User: The target is a type III secretion system HrpB1/HrpK family protein from Burkholderia.

Target sequence: MTDPSTIHDAWQAARQQGREAEAEALLQQLHAEAPASRESLTLRLCACIERGDYLDALHLASSAEGERFPELKALALYFLDDPLWRGIAQGLADDANPHVAMAMRKLLEEAPAGA

Starting binder: MSRRFVSEEELEEWDRAFEEYARRFREALRRNGGSVSSEAVRFHRRFLLDYLKVRLLAASNEEED

The predicted pose of the binder on its target:
């Protein structure tokens, strides 16, 4: 069983050396071997957003696996400009996981006022 | 020693880079009466995404086997 941190270290090294095909293969390995992991879901969700496929990102975040990580739905809704993101982010701003909390507070801080 | 997907040093570097960028972005908004180019808005959204990706990947650091 491949440890996600081992894959991340190899992926970082490949990216820093410009070996993009190797980096992509390592991400594919992560997604195949640990598809329900926080790491796999986060990376796949962000890739959807990078492509502009915001509804695909929301679908992923709303899947059974994605619902384990509600911050992902907030992120997808943010990029959709769907105001539901704000309530989710506010509920997570004091989450027990300090990185989730920091991410959600940052999202709230950088969001445009109103609308 | 620790099973971390994102190191604390990497997080600190991202925190510094994003905060410096966010400070400049807010200053540009203030200087231009709350308006910046669509290119600047797209860049801000992309940098925010990149920062949040790293931060949320670091959330796995709090998981133990």
């Amino acid at each position: 069983m491949t440890d996600p941190s081992t894959i991340h270290d190899a992926w970082q090294a490949a990216r820093q050396q410009g070996r993009e095909a190797e980096a992509e293969a390592l991400l594919q390995q992560l997604h195949a071997e640990a598809p329900a992991s926080r790491e796999s879901l986060t990376l796949r969700l962000c890739a959807c957003i990078e492509r502009g496929d915001y509804l695909d990102a929301l679908h992923l975040a709303s899947s059974a696996e994605g619902e384990r990580f509600p911050e992902l739905k907030a992120l997808a809704l943010y990029f959709l400009d769907d105001p539901l993101w704000r309530g989710i982010a506010q509920g997570l701003a004091d989450d027990a996981n300090p990185h989730v909390a920091m991410a959600m507070r940052k999202l709230l801080e950088e969001a445009p006022a109103g609308a | 020693m620790s099973r971390r997907f994102v190191s604390e040093e990497e997080l600190e570097e991202w925190d510094r880079a994003f905060e410096e960028y966010a400070r400049r972005f807010r200053e540009a908004l203030r200087r231009n009466g709350g308006s910046v180019s669509s290119e600047a808005v797209r860049f801000h959204r992309r940098f925010l995404l990149d920062y949040l990706k790293v931060r949320l990947l670091a959330a796995s650091n709090e998981e133990e086997d």

Model: All structures and outcomes here are computed predictions, with no binding measurements behind them.

User: The first step swaps S to A at position 60 and E to L at position 62. What happens?

Model: The pair scores above the starting design and becomes the incumbent. Both sit late in the binder's second helix. Position 60 gives up a hydrogen bond to target E39 but rests against R38 and E39, while position 62 shifts from target N97 and P98 to P98 and H99. Nonpolar side chains may suit this patch, though neither swap can take the credit alone.

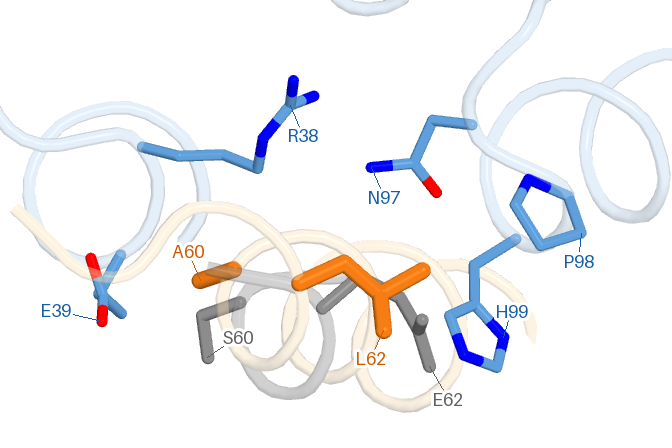
S to A at position 60 and E to L at position 62, with old side chains gray, new ones orange, and target R38, E39 and N97 to H99 blue. Dashes in these pictures mark polar contacts in a single prediction; a bond that most other predictions lack is treated as absent in the text.

User: Keeping those, what about A to L at both positions 58 and 60?

Model: That scores far below the incumbent. The leucines meet the same target residues as the alanines, H99 for position 58 and R38 and E39 for position 60. However, binder F5 and L57 lose touch with target E39, so the added bulk may disturb nearby packing.

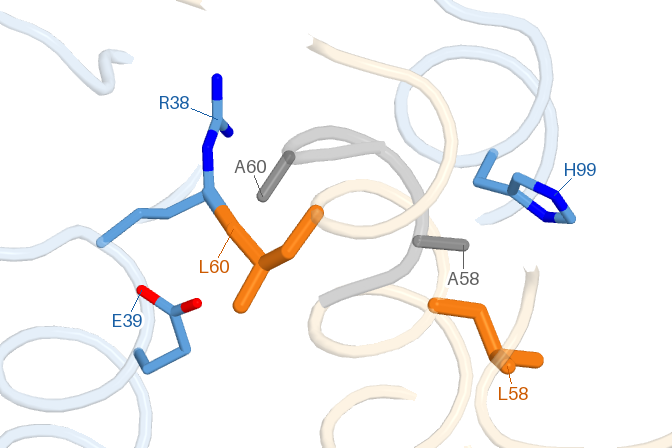
A to L at positions 58 and 60, beside target R38, E39 and H99.

User: And Y to F at position 51?

Model: It scores below the incumbent. Either ring lies against target K106 from the second helix, so that contact doesn't explain the cost of removing the hydroxyl.

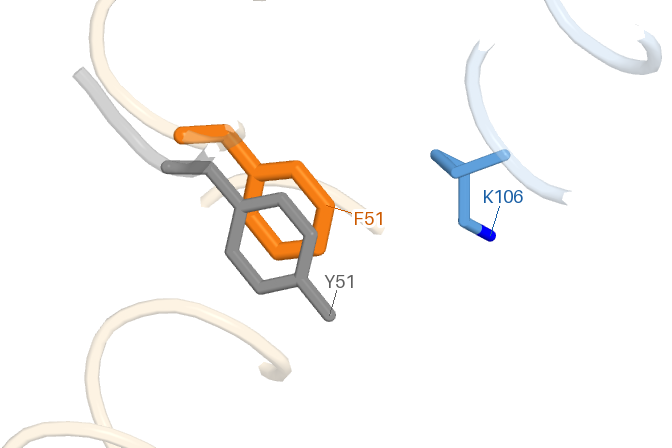
Y to F at position 51, beside target K106.

User: How do R to V at position 45 and E to Y at position 63 fare?

Model: Together they score far below the incumbent. Binder R45 forms a salt bridge with target D81 and a hydrogen bond to the backbone of F79, whereas valine only leans on F79. In the binder's tail, E63 pairs with target R38, which tyrosine merely grazes. Losing these charge pairs probably hurts, in unknown shares.

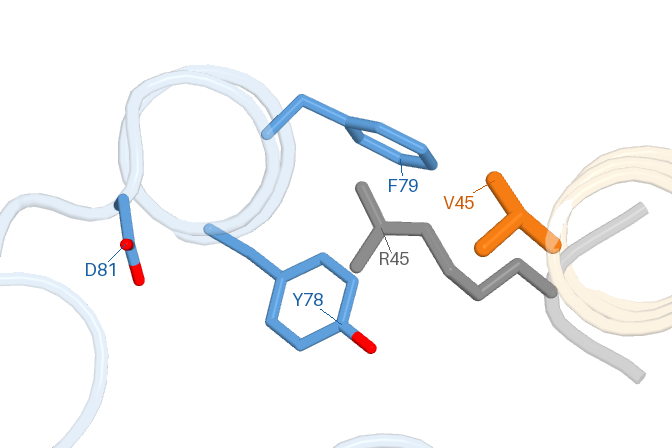
R to V at position 45, near target Y78, F79 and D81.

User: What does E to D at position 63 do?

Model: This swap scores above the incumbent and is carried forward. Aspartate keeps the salt bridge to target R38 on a shorter side chain, despite lying near the target's negative E39. A less flexible partner may suit R38, but the contacts don't settle it.

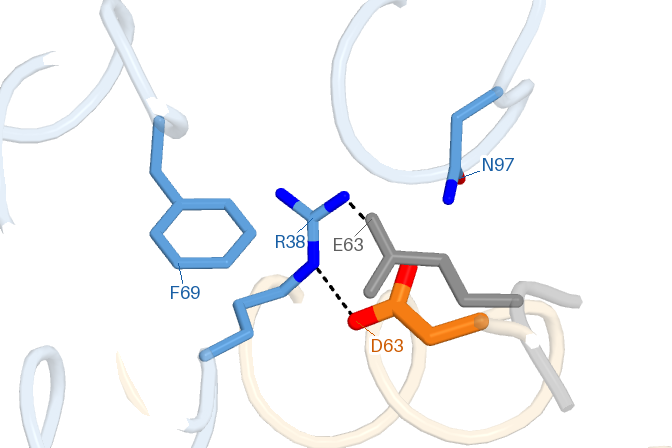
E to D at position 63, with target R38, F69 and N97.

User: From there, what about Y to F at position 51 with K to R at position 53?

Model: The result scores below the new incumbent. Binder F51 still touches target K106. Binder K53 pairs with target E50, and arginine abandons that bridge to hydrogen-bond with H8 and touch W11, close to the target's positive R15. That looks like a poor electrostatic trade, although the swap at 51 could also be responsible.

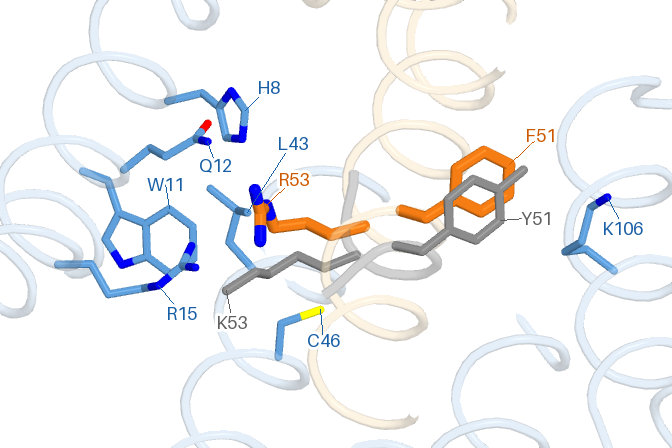
K to R at position 53 and Y to F at position 51, with target residues including H8, W11, R15 and K106.

User: Suppose the step is E to T at position 10 and L to F at position 48?

Model: It scores below the incumbent. In the first helix, position 10 loses a faint contact with target Q12. At 48, phenylalanine keeps target Y78 and E110 and adds K106 and L107, while binder H44 stops packing against target E110. The ring may crowd its neighbours, but its effect isn't isolated.

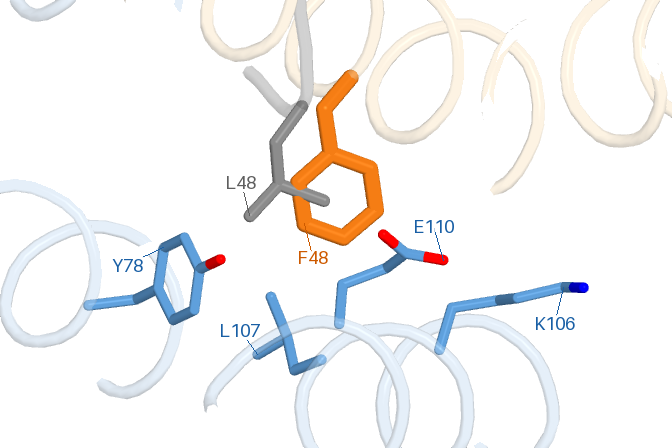
L to F at position 48, among target Y78, K106, L107 and E110.

User: What about R to Q at position 55 and L to F at position 56?

Model: These score below the incumbent. Binder R55 hydrogen-bonds to target H99 and lies along M102 and A103, of which glutamine keeps only A103. Binder L56 sits against target E71, V100 and A103; phenylalanine leaves V100 and spreads onto T42, L72, L75 and M104. Either swap could be the cause.

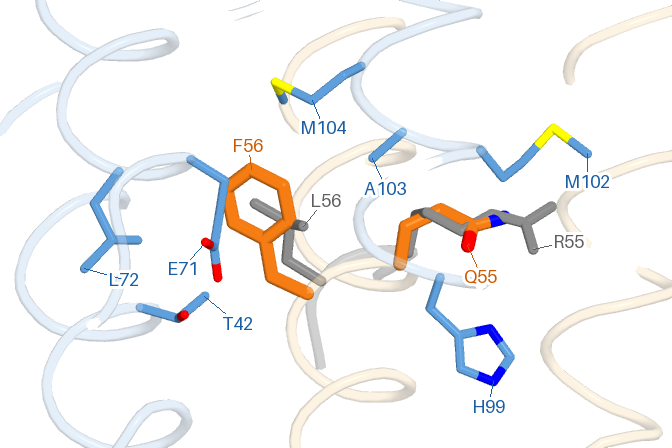
R to Q at position 55 and L to F at position 56, with target residues including T42, E71, H99 and A103.

User: And E to I at position 10 with R to E at position 55?

Model: That combination scores below the incumbent. Binder I10 has no lasting target contact, while E55 keeps arginine's hydrogen bond to target H99 and its packing on M102 and A103. The charge reversal may matter, but these contacts offer no clear explanation.

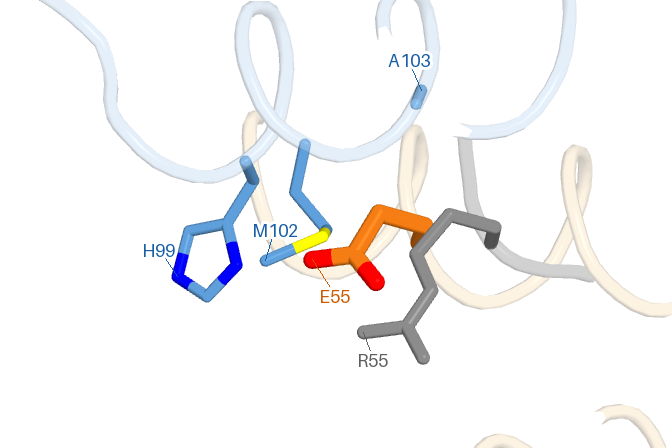
R to E at position 55, beside target H99, M102 and A103.

User: What comes of F to L at position 5 and V to A at position 6?

Model: The design scores far below the incumbent. In the binder's opening loop, F5 covers target P4, S5, H8 and E39 and makes a backbone hydrogen bond to H8. Leucine retains only the packing on H8 and E39, and position 6 loses its light touch on H8. Shrinking both side chains may loosen the loop.

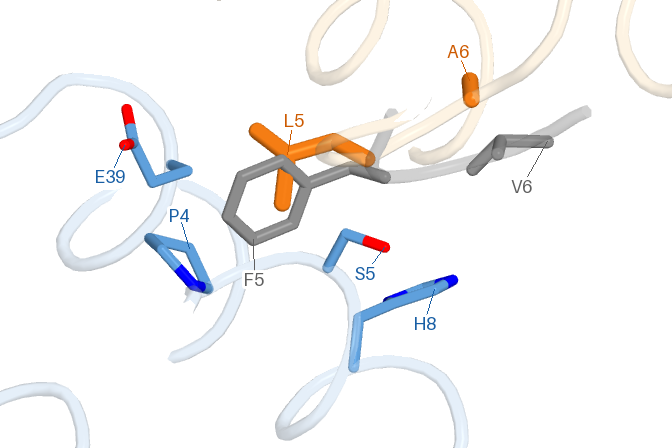
F to L at position 5 and V to A at position 6, near target P4, S5, H8 and E39.

User: How does Y to F at position 51 do alone, now that the binder carries D63?

Model: Again it scores below the incumbent. The ring keeps target K106 and even adds M102. The repeated result suggests that tyrosine's hydroxyl is useful, perhaps because a polar tip suits a site beside lysine.

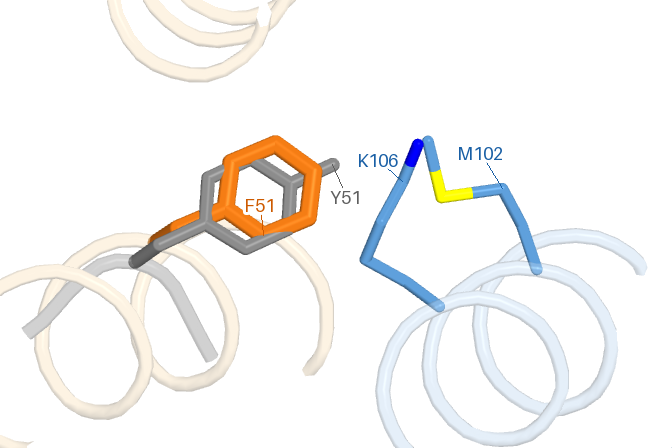
Y to F at position 51, with target M102 and K106.

User: What about L to E at position 49 and A to E at position 59?

Model: This step scores far below the incumbent. Binder L49 nestles against the target's hydrophobic C46, I49 and F79, and glutamate holds only F79. Binder E59 gains a salt bridge to target R38, but approaches the negative E71 and loses alanine's backbone hydrogen bond to N97. Either new charge could be badly placed.

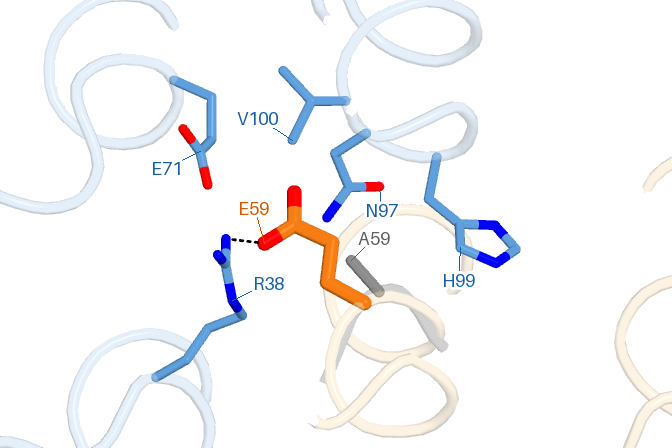
A to E at position 59, among target R38, E71, N97, H99 and V100.

User: And L to V at position 56?

Model: Valine scores below the incumbent's leucine. It keeps target E71 but exchanges V100 and A103 for R38 and T42. The shorter side chain probably cannot reach the nonpolar surface that leucine covers.

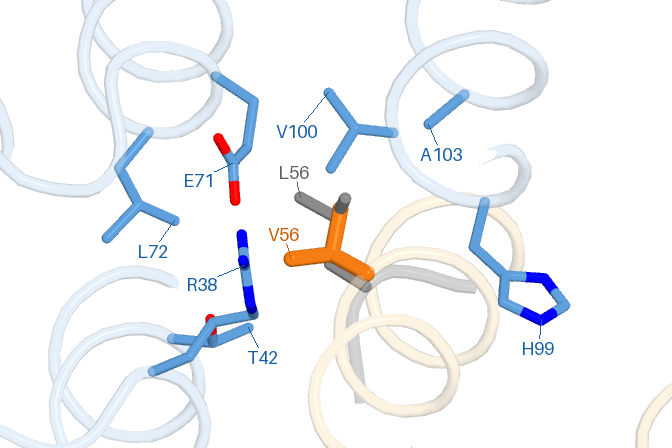
L to V at position 56, with target residues including R38, T42, E71, V100 and A103.

User: What does R to Q at position 55 do by itself?

Model: On its own, it scores below the incumbent. Glutamine still hydrogen-bonds to target H99 and touches M102, but no longer packs against H99 or A103. Since the earlier glutamate variant keeps those contacts and also falls short, arginine may contribute both reach and positive charge.

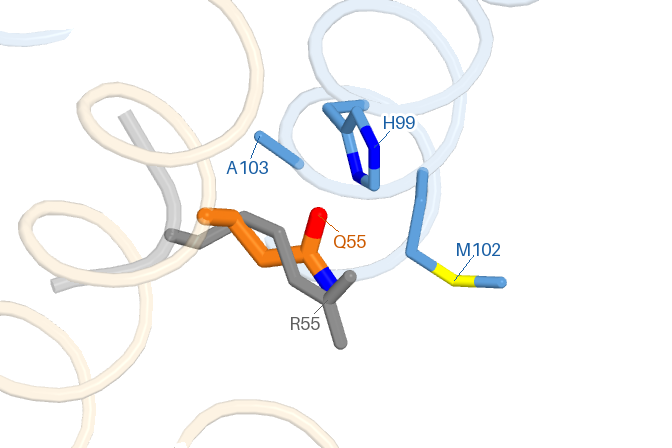
R to Q at position 55, beside target H99, M102 and A103.

User: How about F to Q at position 18 with L to I at position 56?

Model: The pair scores below the incumbent. In the first helix, position 18 moves from target E110 to K106, and binder E19 loses its salt bridge to that lysine. Isoleucine, like valine, trades target V100 and A103 for R38 and T42. This hints that shape matters at 56, though the swap at 18 may share the blame.

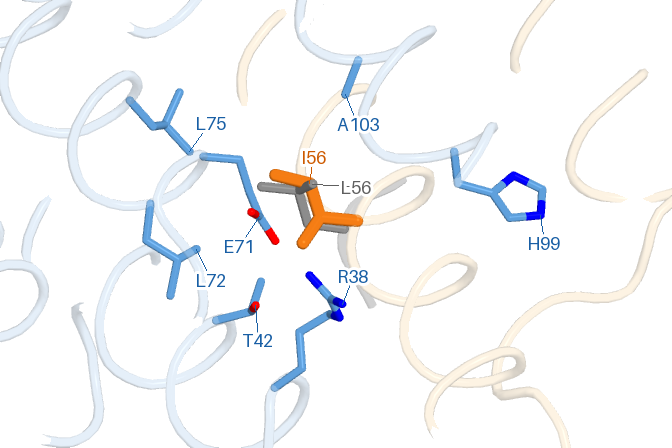
L to I at position 56, with target residues including R38, T42, E71 and A103.

User: What if F to L at position 5 comes with Y to F at position 51?

Model: That scores below the incumbent. Binder L5 touches target S5 and E39 but loses P4 and H8, including the backbone hydrogen bond, while binder F51 stays on target K106. Because the swap at 51 is unfavorable alone, leucine's own cost is uncertain.

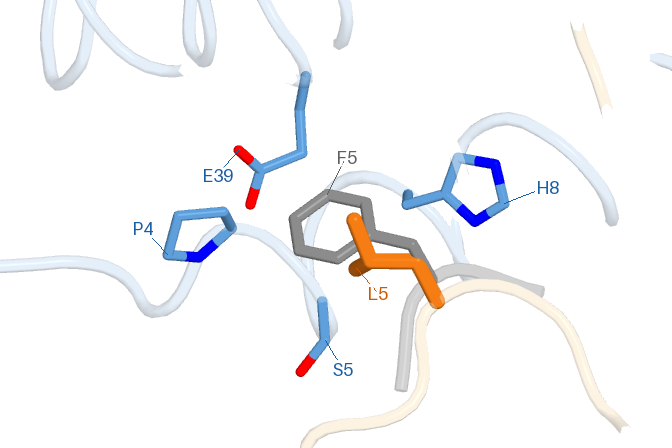
F to L at position 5, near target P4, S5, H8 and E39.

User: And A to S at position 22?

Model: It scores about level with the incumbent, which stays. Alanine in the first helix only brushes target E110, whereas serine hydrogen-bonds to it. The new bond may do little more than replace one with water.

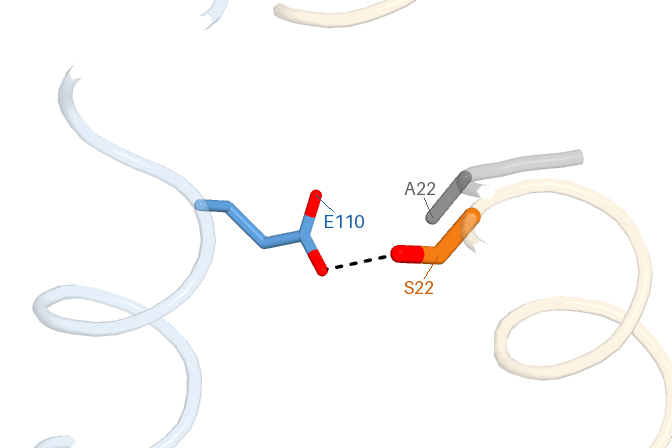
A to S at position 22, beside target E110.

User: What happens with A to L at position 60 alone?

Model: Leucine here scores far below the incumbent. It meets target R38 and E39 as alanine does, while binder K53 loses contact with target L43. The contacts explain little of so large a drop, but a tight site would fit the results for serine, alanine and both leucine variants.

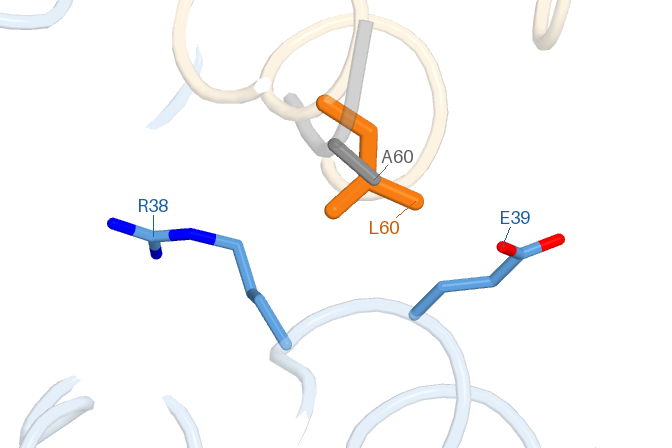
A to L at position 60, against target R38 and E39.

User: Which design comes out best?

Model: The incumbent carrying S to A at position 60, E to L at position 62 and E to D at position 63. It scores above the start, and its interface is predicted with confidence.

Final binder: MSRRFVSEEELEEWDRAFEEYARRFREALRRNGGSVSSEAVRFHRRFLLDYLKVRLLAAANLDED

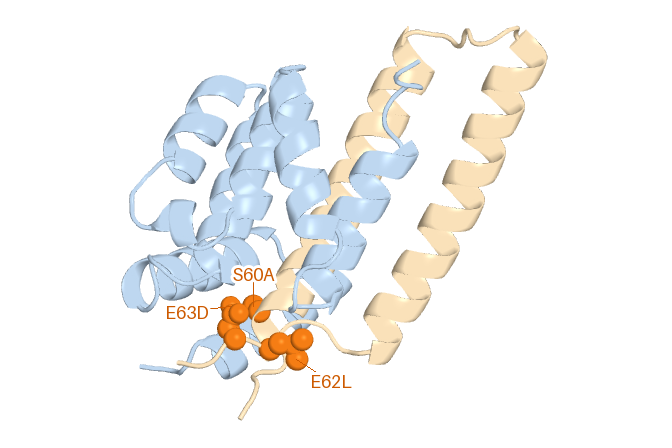
The whole final complex, with the target pale blue, the binder pale orange and side chains that differ from the start as orange spheres.

User: So what does this target want from a binder?

Model: The predictions favor a second helix with a nonpolar face bordered by charged partners. Single swaps give the firmest guidance: tyrosine at 51 beside target K106, arginine at 55 on target H99, leucine at 56 reaching target V100 and A103, a small residue at 60, and aspartate at 63 pairing with target R38.

Combined swaps more tentatively support phenylalanine at 5 against target H8, leucines at 48 and 49 around target Y78 and F79, and leucine at 62 on target P98. They also favor keeping the salt bridges from binder R45 and K53 to target D81 and E50.

For predicted binding, avoid bulk at 60, a shorter side chain at 55 or 56, loss of the hydroxyl at 51, and glutamates at 49 and 59 together. Extra contacts alone do not reliably improve a design.